Researcher: The target is a bacterial HicB family antitoxin from a type II toxin-antitoxin system, with this sequence: MMKYKGYTAQIEIDEEADILFGKVVDIRDTITFQGDTVEELRQAFYDSVDDYLDWCQELETEMAAKS

The starting antibody Fv is: VH: QVQLVQSGAEVKKPGSSVKVSCKASGGTSSKYIISWVRQAPGQGLEWMGWIVTIYGTTNYAQKFQGRVIITADESSNTAYMELNSLKSEDTAVYYCAKNLGRVGPSPNYWIWGPLDIWGQGTMVTVSS VL: DIVLTQTPLSLPVSLGDQASISCRSSQSLLDSFGDSNLHWYLQKPGQSPKLLIYKVSDRYSGVPDRFSGSGSGTDFTLKISRVEAEDLGVYFCSQLDYYLKYTFGAGTKLELK

Modelled complex:
């Protein structure tokens, strides 16, 4: 299983769409990623985690500004 | 604060097609996951499909596969739902709704959530 | 195919009553994190649906704290501690499945006795 910054990916082949499909596991939100190759899929996983963490910071900043 | 504004009511004959628009405005992003959901008179909600607007990626409910086409125009922040081969049972209010998730800076990942912002609905009446 | 069964289909109440609405899934909605993509919407008469509760128990922005959600696996509940006139309408549960398709329950109509 792929791992990045303490997160793990669950991966499968989507034969109907002819792509590799993944989900970040052990995380509250539903994060999906995809790629045509293992390397593309790995990068998509890394990007999804990085973007999610950035997004969580944006939400925390907005909530703090409101309070 | 995103708002979704839909095109006006339509009256159609059986066998024809309808195309409903859904314009997003007032938000800080132009990248959305937009679902289309319909509600026949006195009935519940029925999900038809979604689109990731900037990338054009779609997913359709099996019931509508082959009859529904969901598209988006990035330059106008507008999504469209076209339903073909209309029947009287297609008489319904058609809603567009935005996913509370996130469309990231690349096409290879998305964050999914509930439908948080809904358009006002478009009544489509199919009568002979 | 995941089916959401809501009970009751109609719930007559007096203002100030507690109300409890059930949503049962044909399959477990438990994800690997121990959470579920189970959501609740209210459609007031003549209006579009509005998000109330997401991920079982999280209140959406602006939703009063008299609304609460609970449950796990296959059984989920929406509770209203004291029904107000603006709470009348049809409540729908909804879920996002593994293949990223939404489904809705048939709805529960909360109406005055």
């Amino acid at each position: 299983m792929m791992k990045y910054k303490g997160y793990t990916a669950q991966i499968e082949i989507d034969e109907e769409a002819d792509i590799l499909f993944g989900k970040v596991v052990d995380i509250r939100d539903t994060i999906t990623f995809q790629g045509d190759t293992v390397e593309e899929l790995r990068q998509a996983f890394y990007d999804s985690v990085d973007d999610y963490l950035d997004w969580c910071q944006e939400l925390e900043t907005e909530m703090a500004a409101k309070s | 604060q995103v708002q979704l504004v839909q095109s006006g009511a339509e009256v159609k004959k059986p066998g024809s097609s309808v195309k409903v628009s859904c314009k997003a405005s007032g938000g800080t992003s132009s990248k959305y996951i937009i679902s289309w959901v319909r509600q026949a008179p006195g009935q519940g909600l029925e999900w038809m499909g979604w689109i990731v607007t900037i990338y054009g990626t779609t997913n359709y409910a099996q019931k509508f596969q082959g009859r529904v086409i969901i598209t988006a125009d990035e330059s106008s922040n507008t999504a469209y739902m076209e339903l073909n081969s209309l029947k009287s049972e297609d008489t319904a209010v058609y809603y567009c709704a935005k996913n509370l998730g996130r469309v990231g800076p690349s096409p290879n990942y998305w964050i999914w959530g509930p439908l948080d912002i809904w358009g006002q609905g478009t009544m489509v009446t199919v009568s002979s | 195919d995941i089916v959401l069964t809501q009970t009751p289909l109609s719930l007559p109440v007096s203002l100030g009553d507690q109300a409890s609405i059930s949503c049962r899934s044909s399959q477990s909605l438990l994800d690997s994190f121990g959470d579920s993509n189970l959501h609740w919407y209210l459609q007031k008469p003549g209006q579009s649906p509005k998000l109330l509760i997401y991920k079982v128990s999280d209140r959406y922005s602006g939703v009063p704290d008299r609304f609460s959600g609970s449950g796990s696996g296959t059984d989920f509940t929406l509770k209203i501690s004291r029904v107000e006139a603006e709470d009348l309408g049809v409540y729908f549960c909804s879920q996002l499945d593994y293949y990223l398709k939404y489904t809705f329950g048939a709805g529960t109509k909360l109406e005055l006795k």

Modeller: All structures and binding effects here are computed predictions, not experimental measurements.

Researcher: Numbering the heavy chain (HC) and light chain (LC) sequentially, does LC D58R weaken or strengthen the grip on the target?

Modeller: It is predicted to weaken it. LC Asp58 in CDR-L2 forms a salt bridge with target Arg28, whereas the mutant has no reliable binding pose. Arginine probably turns that attraction into repulsion between positive charges. The starting design remains the baseline.

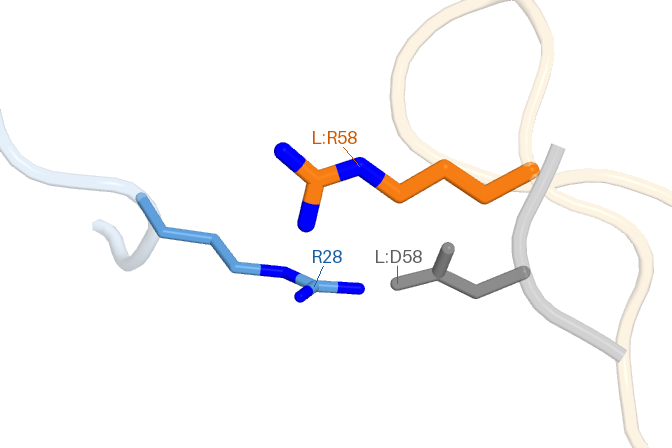
LC D58R beside target Arg28, with the old side chain gray, the new one orange and the target blue. Only one of the repeated predictions is pictured each time, with dashes for its possible hydrogen bonds; the text follows the consensus of the predictions, so the two can differ.

Researcher: How would HC W110F change the interaction?

Modeller: It would strengthen it, by prediction, so this mutant becomes the baseline. HC Trp110 in CDR-H3 makes a backbone-to-backbone hydrogen bond with Thr32 on a target strand and rests against target Gln34. Phenylalanine keeps the bond but gives up that packing. The smaller ring may fit more easily beside the strand, though the contacts alone don't explain the gain.

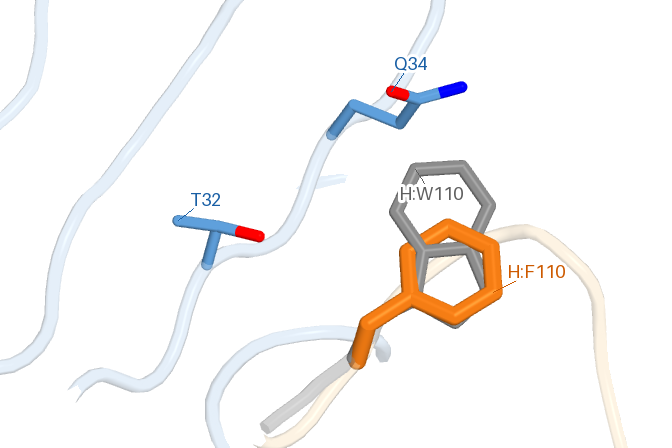
HC W110F with target Thr32 and Gln34.

Researcher: Does HC W112Y leave affinity intact?

Modeller: No, predicted affinity drops sharply. HC Trp112 in CDR-H3 pairs its backbone with that of target Thr30, lies against the same residue and hydrogen-bonds to target Thr32. With tyrosine, the binder cannot be placed with confidence. The indole's broad face and NH donor probably suit these threonines in a way a single ring cannot match, so tryptophan stays.

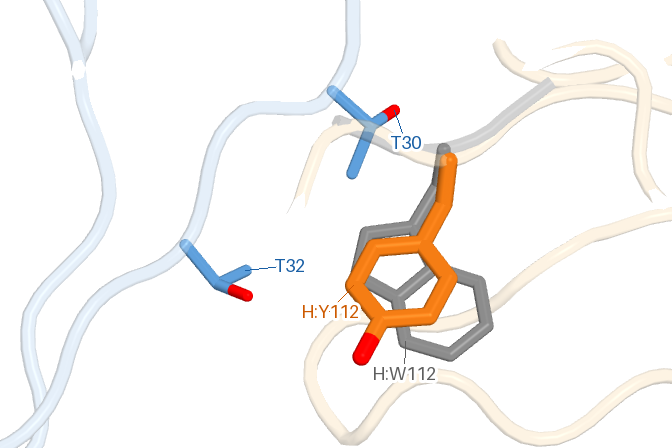
HC W112Y with target Thr30 and Thr32.

Researcher: Does HC F110M loosen or tighten the grip?

Modeller: It loosens the modelled grip greatly. Methionine keeps the backbone bond to target Thr32, but neighbouring HC Tyr109 loses its hydrogen bond to target Asp51. A flexible side chain may brace this stretch of CDR-H3 less well than a ring does.

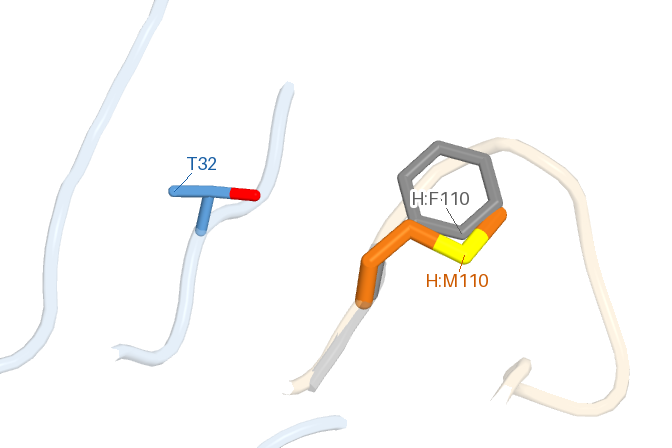
HC F110M with target Thr32.

Researcher: What would HC L100R do to the interaction?

Modeller: It likely wouldn't change the predicted strength. HC Leu100 in CDR-H3 only grazes target Trp55. Arginine brushes both that residue and target Asp29 without forming a salt bridge, while LC Ser32 loses contact with target Val25. The added charge seems to find no firm partner, and the baseline keeps leucine.

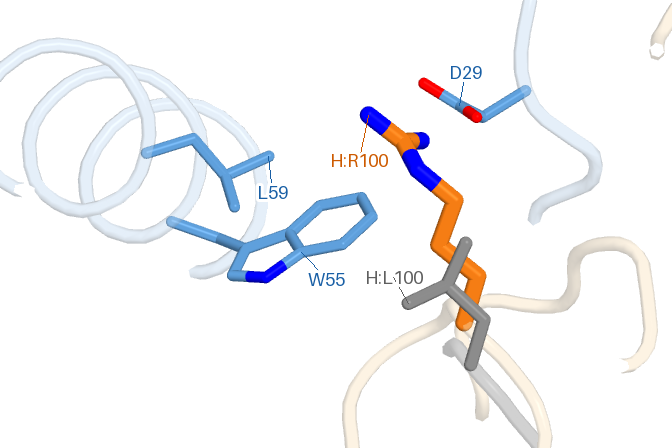
HC L100R with target Asp29, Trp55 and Leu59.

Researcher: Is affinity preserved with HC K31R?

Modeller: Yes, computed affinity is about the same. Neither lysine nor arginine at this CDR-H1 position makes lasting contact with the target, so exchanging one positive side chain for another plausibly matters little. The mutation is not carried forward.

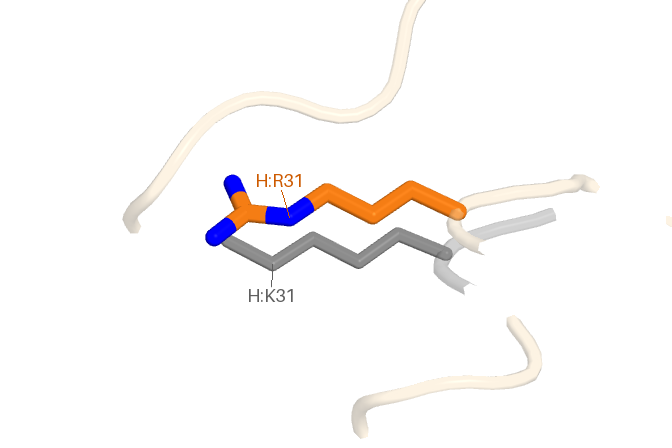
HC K31R, with no target residue near enough to draw.

Researcher: Does HC F110V weaken or strengthen the hold?

Modeller: It is expected to weaken it. The backbone bond to target Thr32 survives, but packing is lost between LC Ser32 and target Val25, and between LC Tyr98 and target Glu12. Valine favours an extended backbone, which may be why it costs less than methionine, yet it apparently cannot replace the ring.

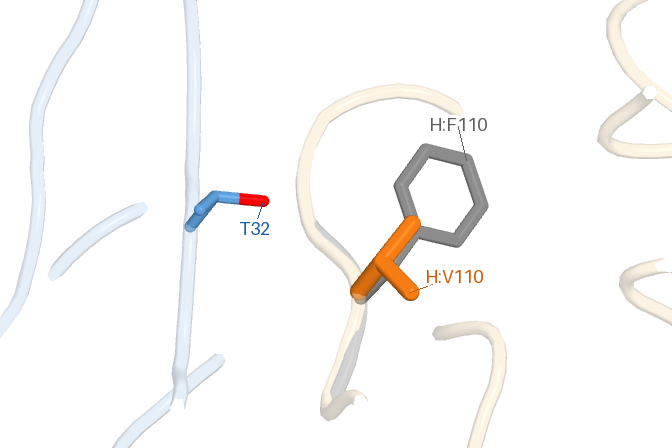
HC F110V with target Thr32.

Researcher: How would HC R102A affect the interaction?

Modeller: It would weaken it severely, according to the prediction. HC Arg102 in CDR-H3 lies against Asp51 and Trp55 on the target helix and forms salt bridges with target Asp51 and Glu58. The alanine mutant yields no dependable pose. This acidic surface appears to need the reach and positive charge that alanine lacks.

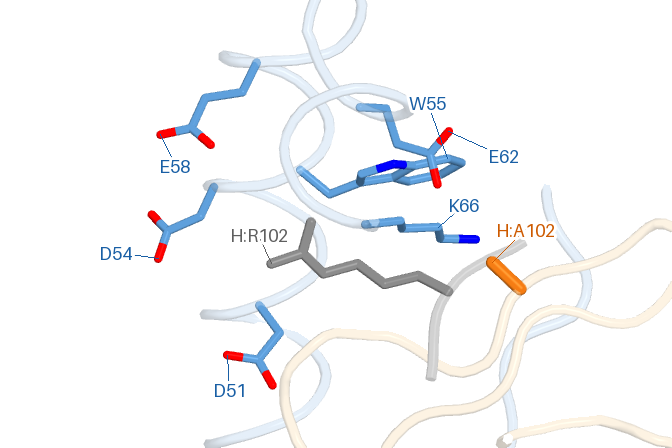
HC R102A with target residues including Asp51, Trp55 and Glu58.

Researcher: Does affinity hold up with HC P107Y?

Modeller: No, predicted affinity falls. HC Pro107 in CDR-H3 hardly reaches target Gln34, while tyrosine hydrogen-bonds to it through its own backbone, and HC Asn108 gains contact with target Ala44. However, LC Tyr98 loses its hydrogen bond and packing with target Glu12, and LC Ser32 leaves target Val25. Proline's rigidity may maintain a loop shape worth more than the new contacts.

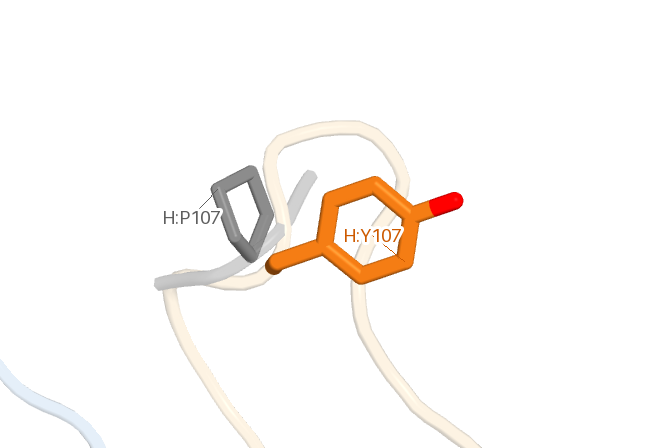
HC P107Y, with no target residue near enough to draw.

Researcher: Is the grip weaker or stronger with LC Y98G?

Modeller: Neither, the modelled grip is essentially unchanged. LC Tyr98 in CDR-L3 hydrogen-bonds to target Glu12 and sits against it and target Lys23, whereas glycine only skims target Phe21. LC Phe33 shifts from target Asp26 to Lys23, LC Ser32 leaves target Val25, and LC Asp35 loses its salt bridge with target Arg28. The light chain may compensate by settling differently. The baseline retains tyrosine.

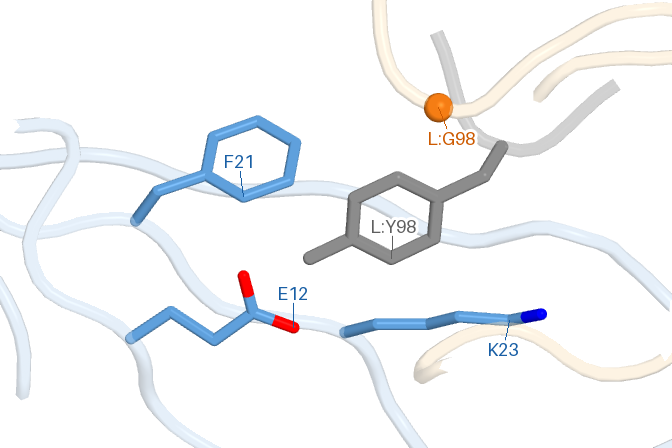
LC Y98G with target Glu12, Phe21 and Lys23.

Researcher: How would HC L100P change the interaction?

Modeller: It would be predicted to weaken it greatly. Leucine's faint contact with target Trp55 disappears, as do LC Ser32's contact with target Val25 and LC Tyr98's hydrogen bond to target Glu12. Those losses seem too modest to explain the drop. Since arginine is tolerated here, the likelier cause is that proline, with its restricted backbone and missing amide hydrogen, distorts the base of CDR-H3.

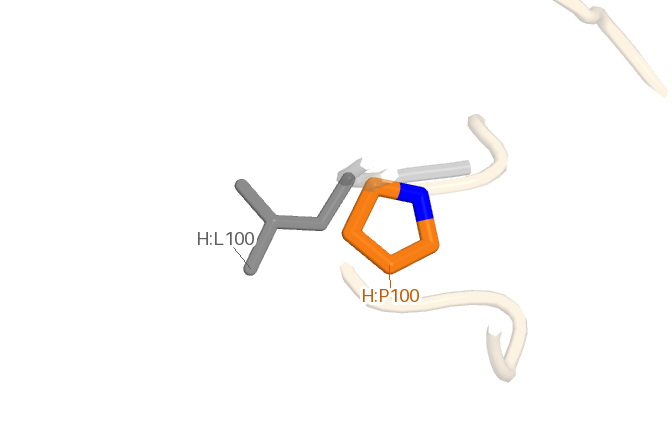
HC L100P, with no target residue near enough to draw.

Researcher: Does HC W112F leave affinity intact?

Modeller: No, computed affinity falls steeply. In place of tryptophan's contacts with target Thr30 and Thr32, there is no trustworthy pose. Phenylalanine is smaller, and its side chain cannot donate a hydrogen bond. Together with the tyrosine mutant, this suggests that the site needs the indole's particular shape and donor position.

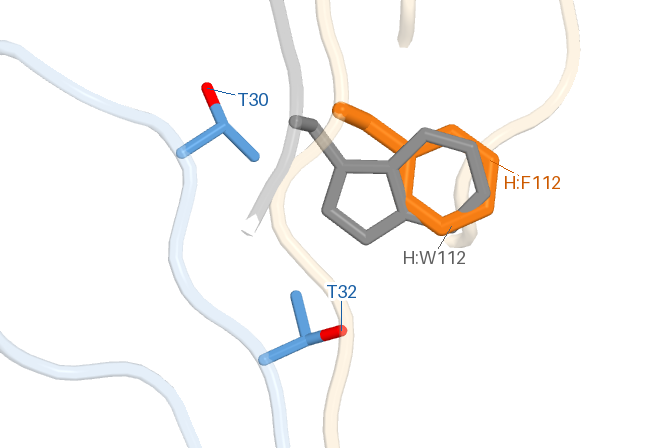
HC W112F with target Thr30 and Thr32.

Researcher: Does HC F110S weaken or strengthen the grip?

Modeller: The predicted grip is far weaker. Serine retains the backbone bond to target Thr32, and HC Pro105 even gains contact with target Asp51, so the contacts don't account for the loss. Every variant at HC position 110 keeps that bond, which suggests the aromatic ring helps indirectly, perhaps by supporting the loop.

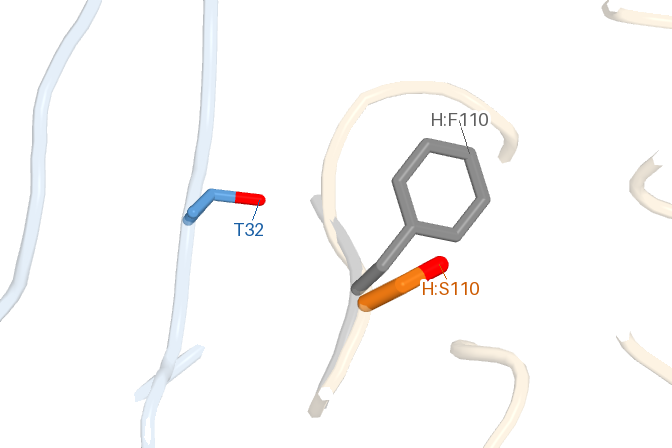
HC F110S with target Thr32.

Researcher: What would HC I111Y do to the interaction?

Modeller: It would weaken it in the prediction. HC Ile111 in CDR-H3 nestles among target Ile31, Tyr52 and Trp55. Tyrosine keeps those contacts and adds hydrogen bonds to target Asp51 and the backbone of target Tyr52. But target Asp51 loses its packing with HC Arg102 and its hydrogen bond with HC Tyr109. The larger, more polar residue seems to compete with its neighbours, so isoleucine stays.

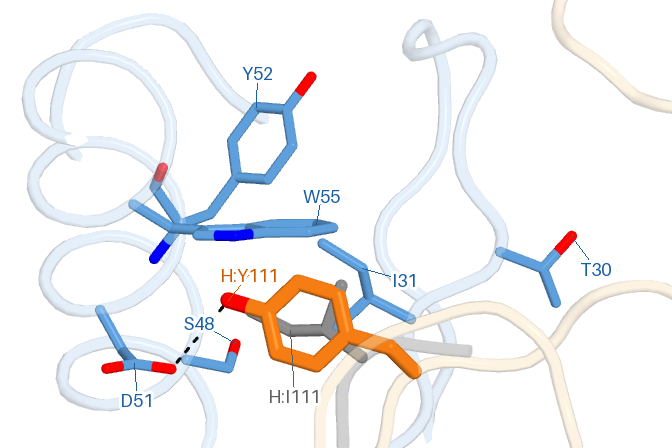
HC I111Y with target residues including Ile31, Asp51, Tyr52 and Trp55.

Researcher: Is affinity unchanged by LC D31M?

Modeller: No, predicted affinity actually increases, and this mutant becomes the baseline. LC Asp31 in CDR-L1 has only a glancing contact with target Arg28, and methionine has no persistent target contact. Around it, the backbone of LC Ser32 gains a hydrogen bond to target Lys23, and LC Phe33 settles against target Phe21 and Lys23. They give up target Val25 and Asp26, respectively, and LC Asp35 loses its salt bridge with target Arg28. The benefit is probably indirect, arising from a repositioned loop.

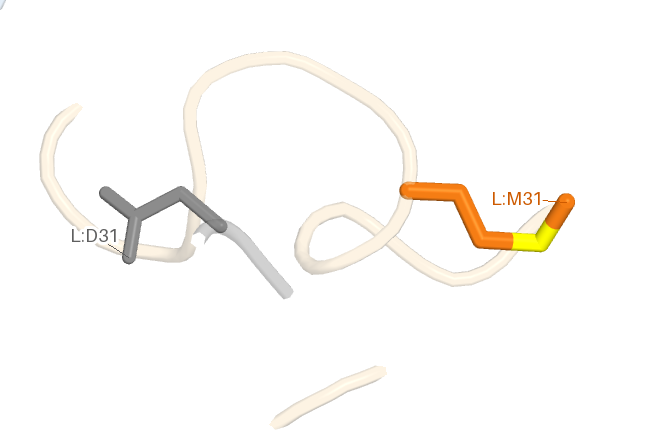
LC D31M, with the old binder laid onto the new pose and no target residue near enough to draw.

Researcher: Which design is best overall?

Modeller: The one carrying HC W110F and LC D31M. It has a confidently modelled interface and is predicted to bind far better than the start: VH: QVQLVQSGAEVKKPGSSVKVSCKASGGTSSKYIISWVRQAPGQGLEWMGWIVTIYGTTNYAQKFQGRVIITADESSNTAYMELNSLKSEDTAVYYCAKNLGRVGPSPNYFIWGPLDIWGQGTMVTVSS VL: DIVLTQTPLSLPVSLGDQASISCRSSQSLLMSFGDSNLHWYLQKPGQSPKLLIYKVSDRYSGVPDRFSGSGSGTDFTLKISRVEAEDLGVYFCSQLDYYLKYTFGAGTKLELK

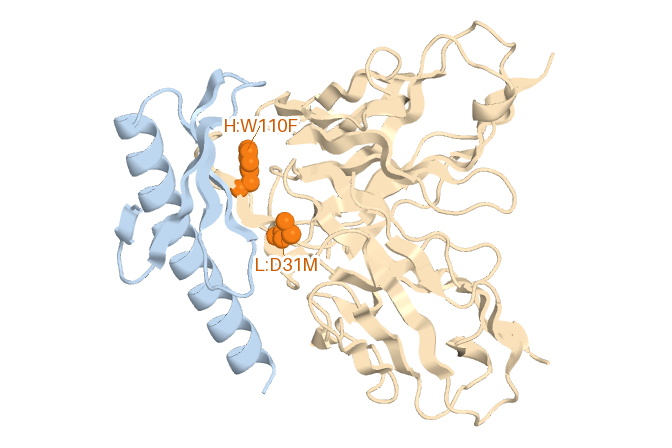
The final complex, with the target pale blue, the binder pale orange and the side chains from HC W110F and LC D31M as orange spheres.

Researcher: What does this target want from a binder?

Modeller: The predictions favour a CDR-H3 that pairs with the target strand, using the backbones of HC Asn108, Phe110 and Trp112 against target Gln34, Thr32 and Thr30. Among the side chains tried, they prefer phenylalanine at HC 110 and tryptophan at HC 112. Toward the target helix, they favour a long positive residue at HC 102 for Asp51 and Glu58, a compact hydrophobic one at HC 111, and an undisturbed hydrogen bond from HC Tyr109 to target Asp51.

On the light chain, they favour an acidic LC 58 facing target Arg28, and methionine over aspartate at LC 31, with LC Phe33 against target Phe21 and Lys23. HC 31 and LC 98 tolerate the mutations tried. The predictions argue against adding proline at HC 100, replacing it with tyrosine at HC 107, removing the ring at HC 110, or gaining new hydrogen bonds at the expense of the contacts around target Asp51.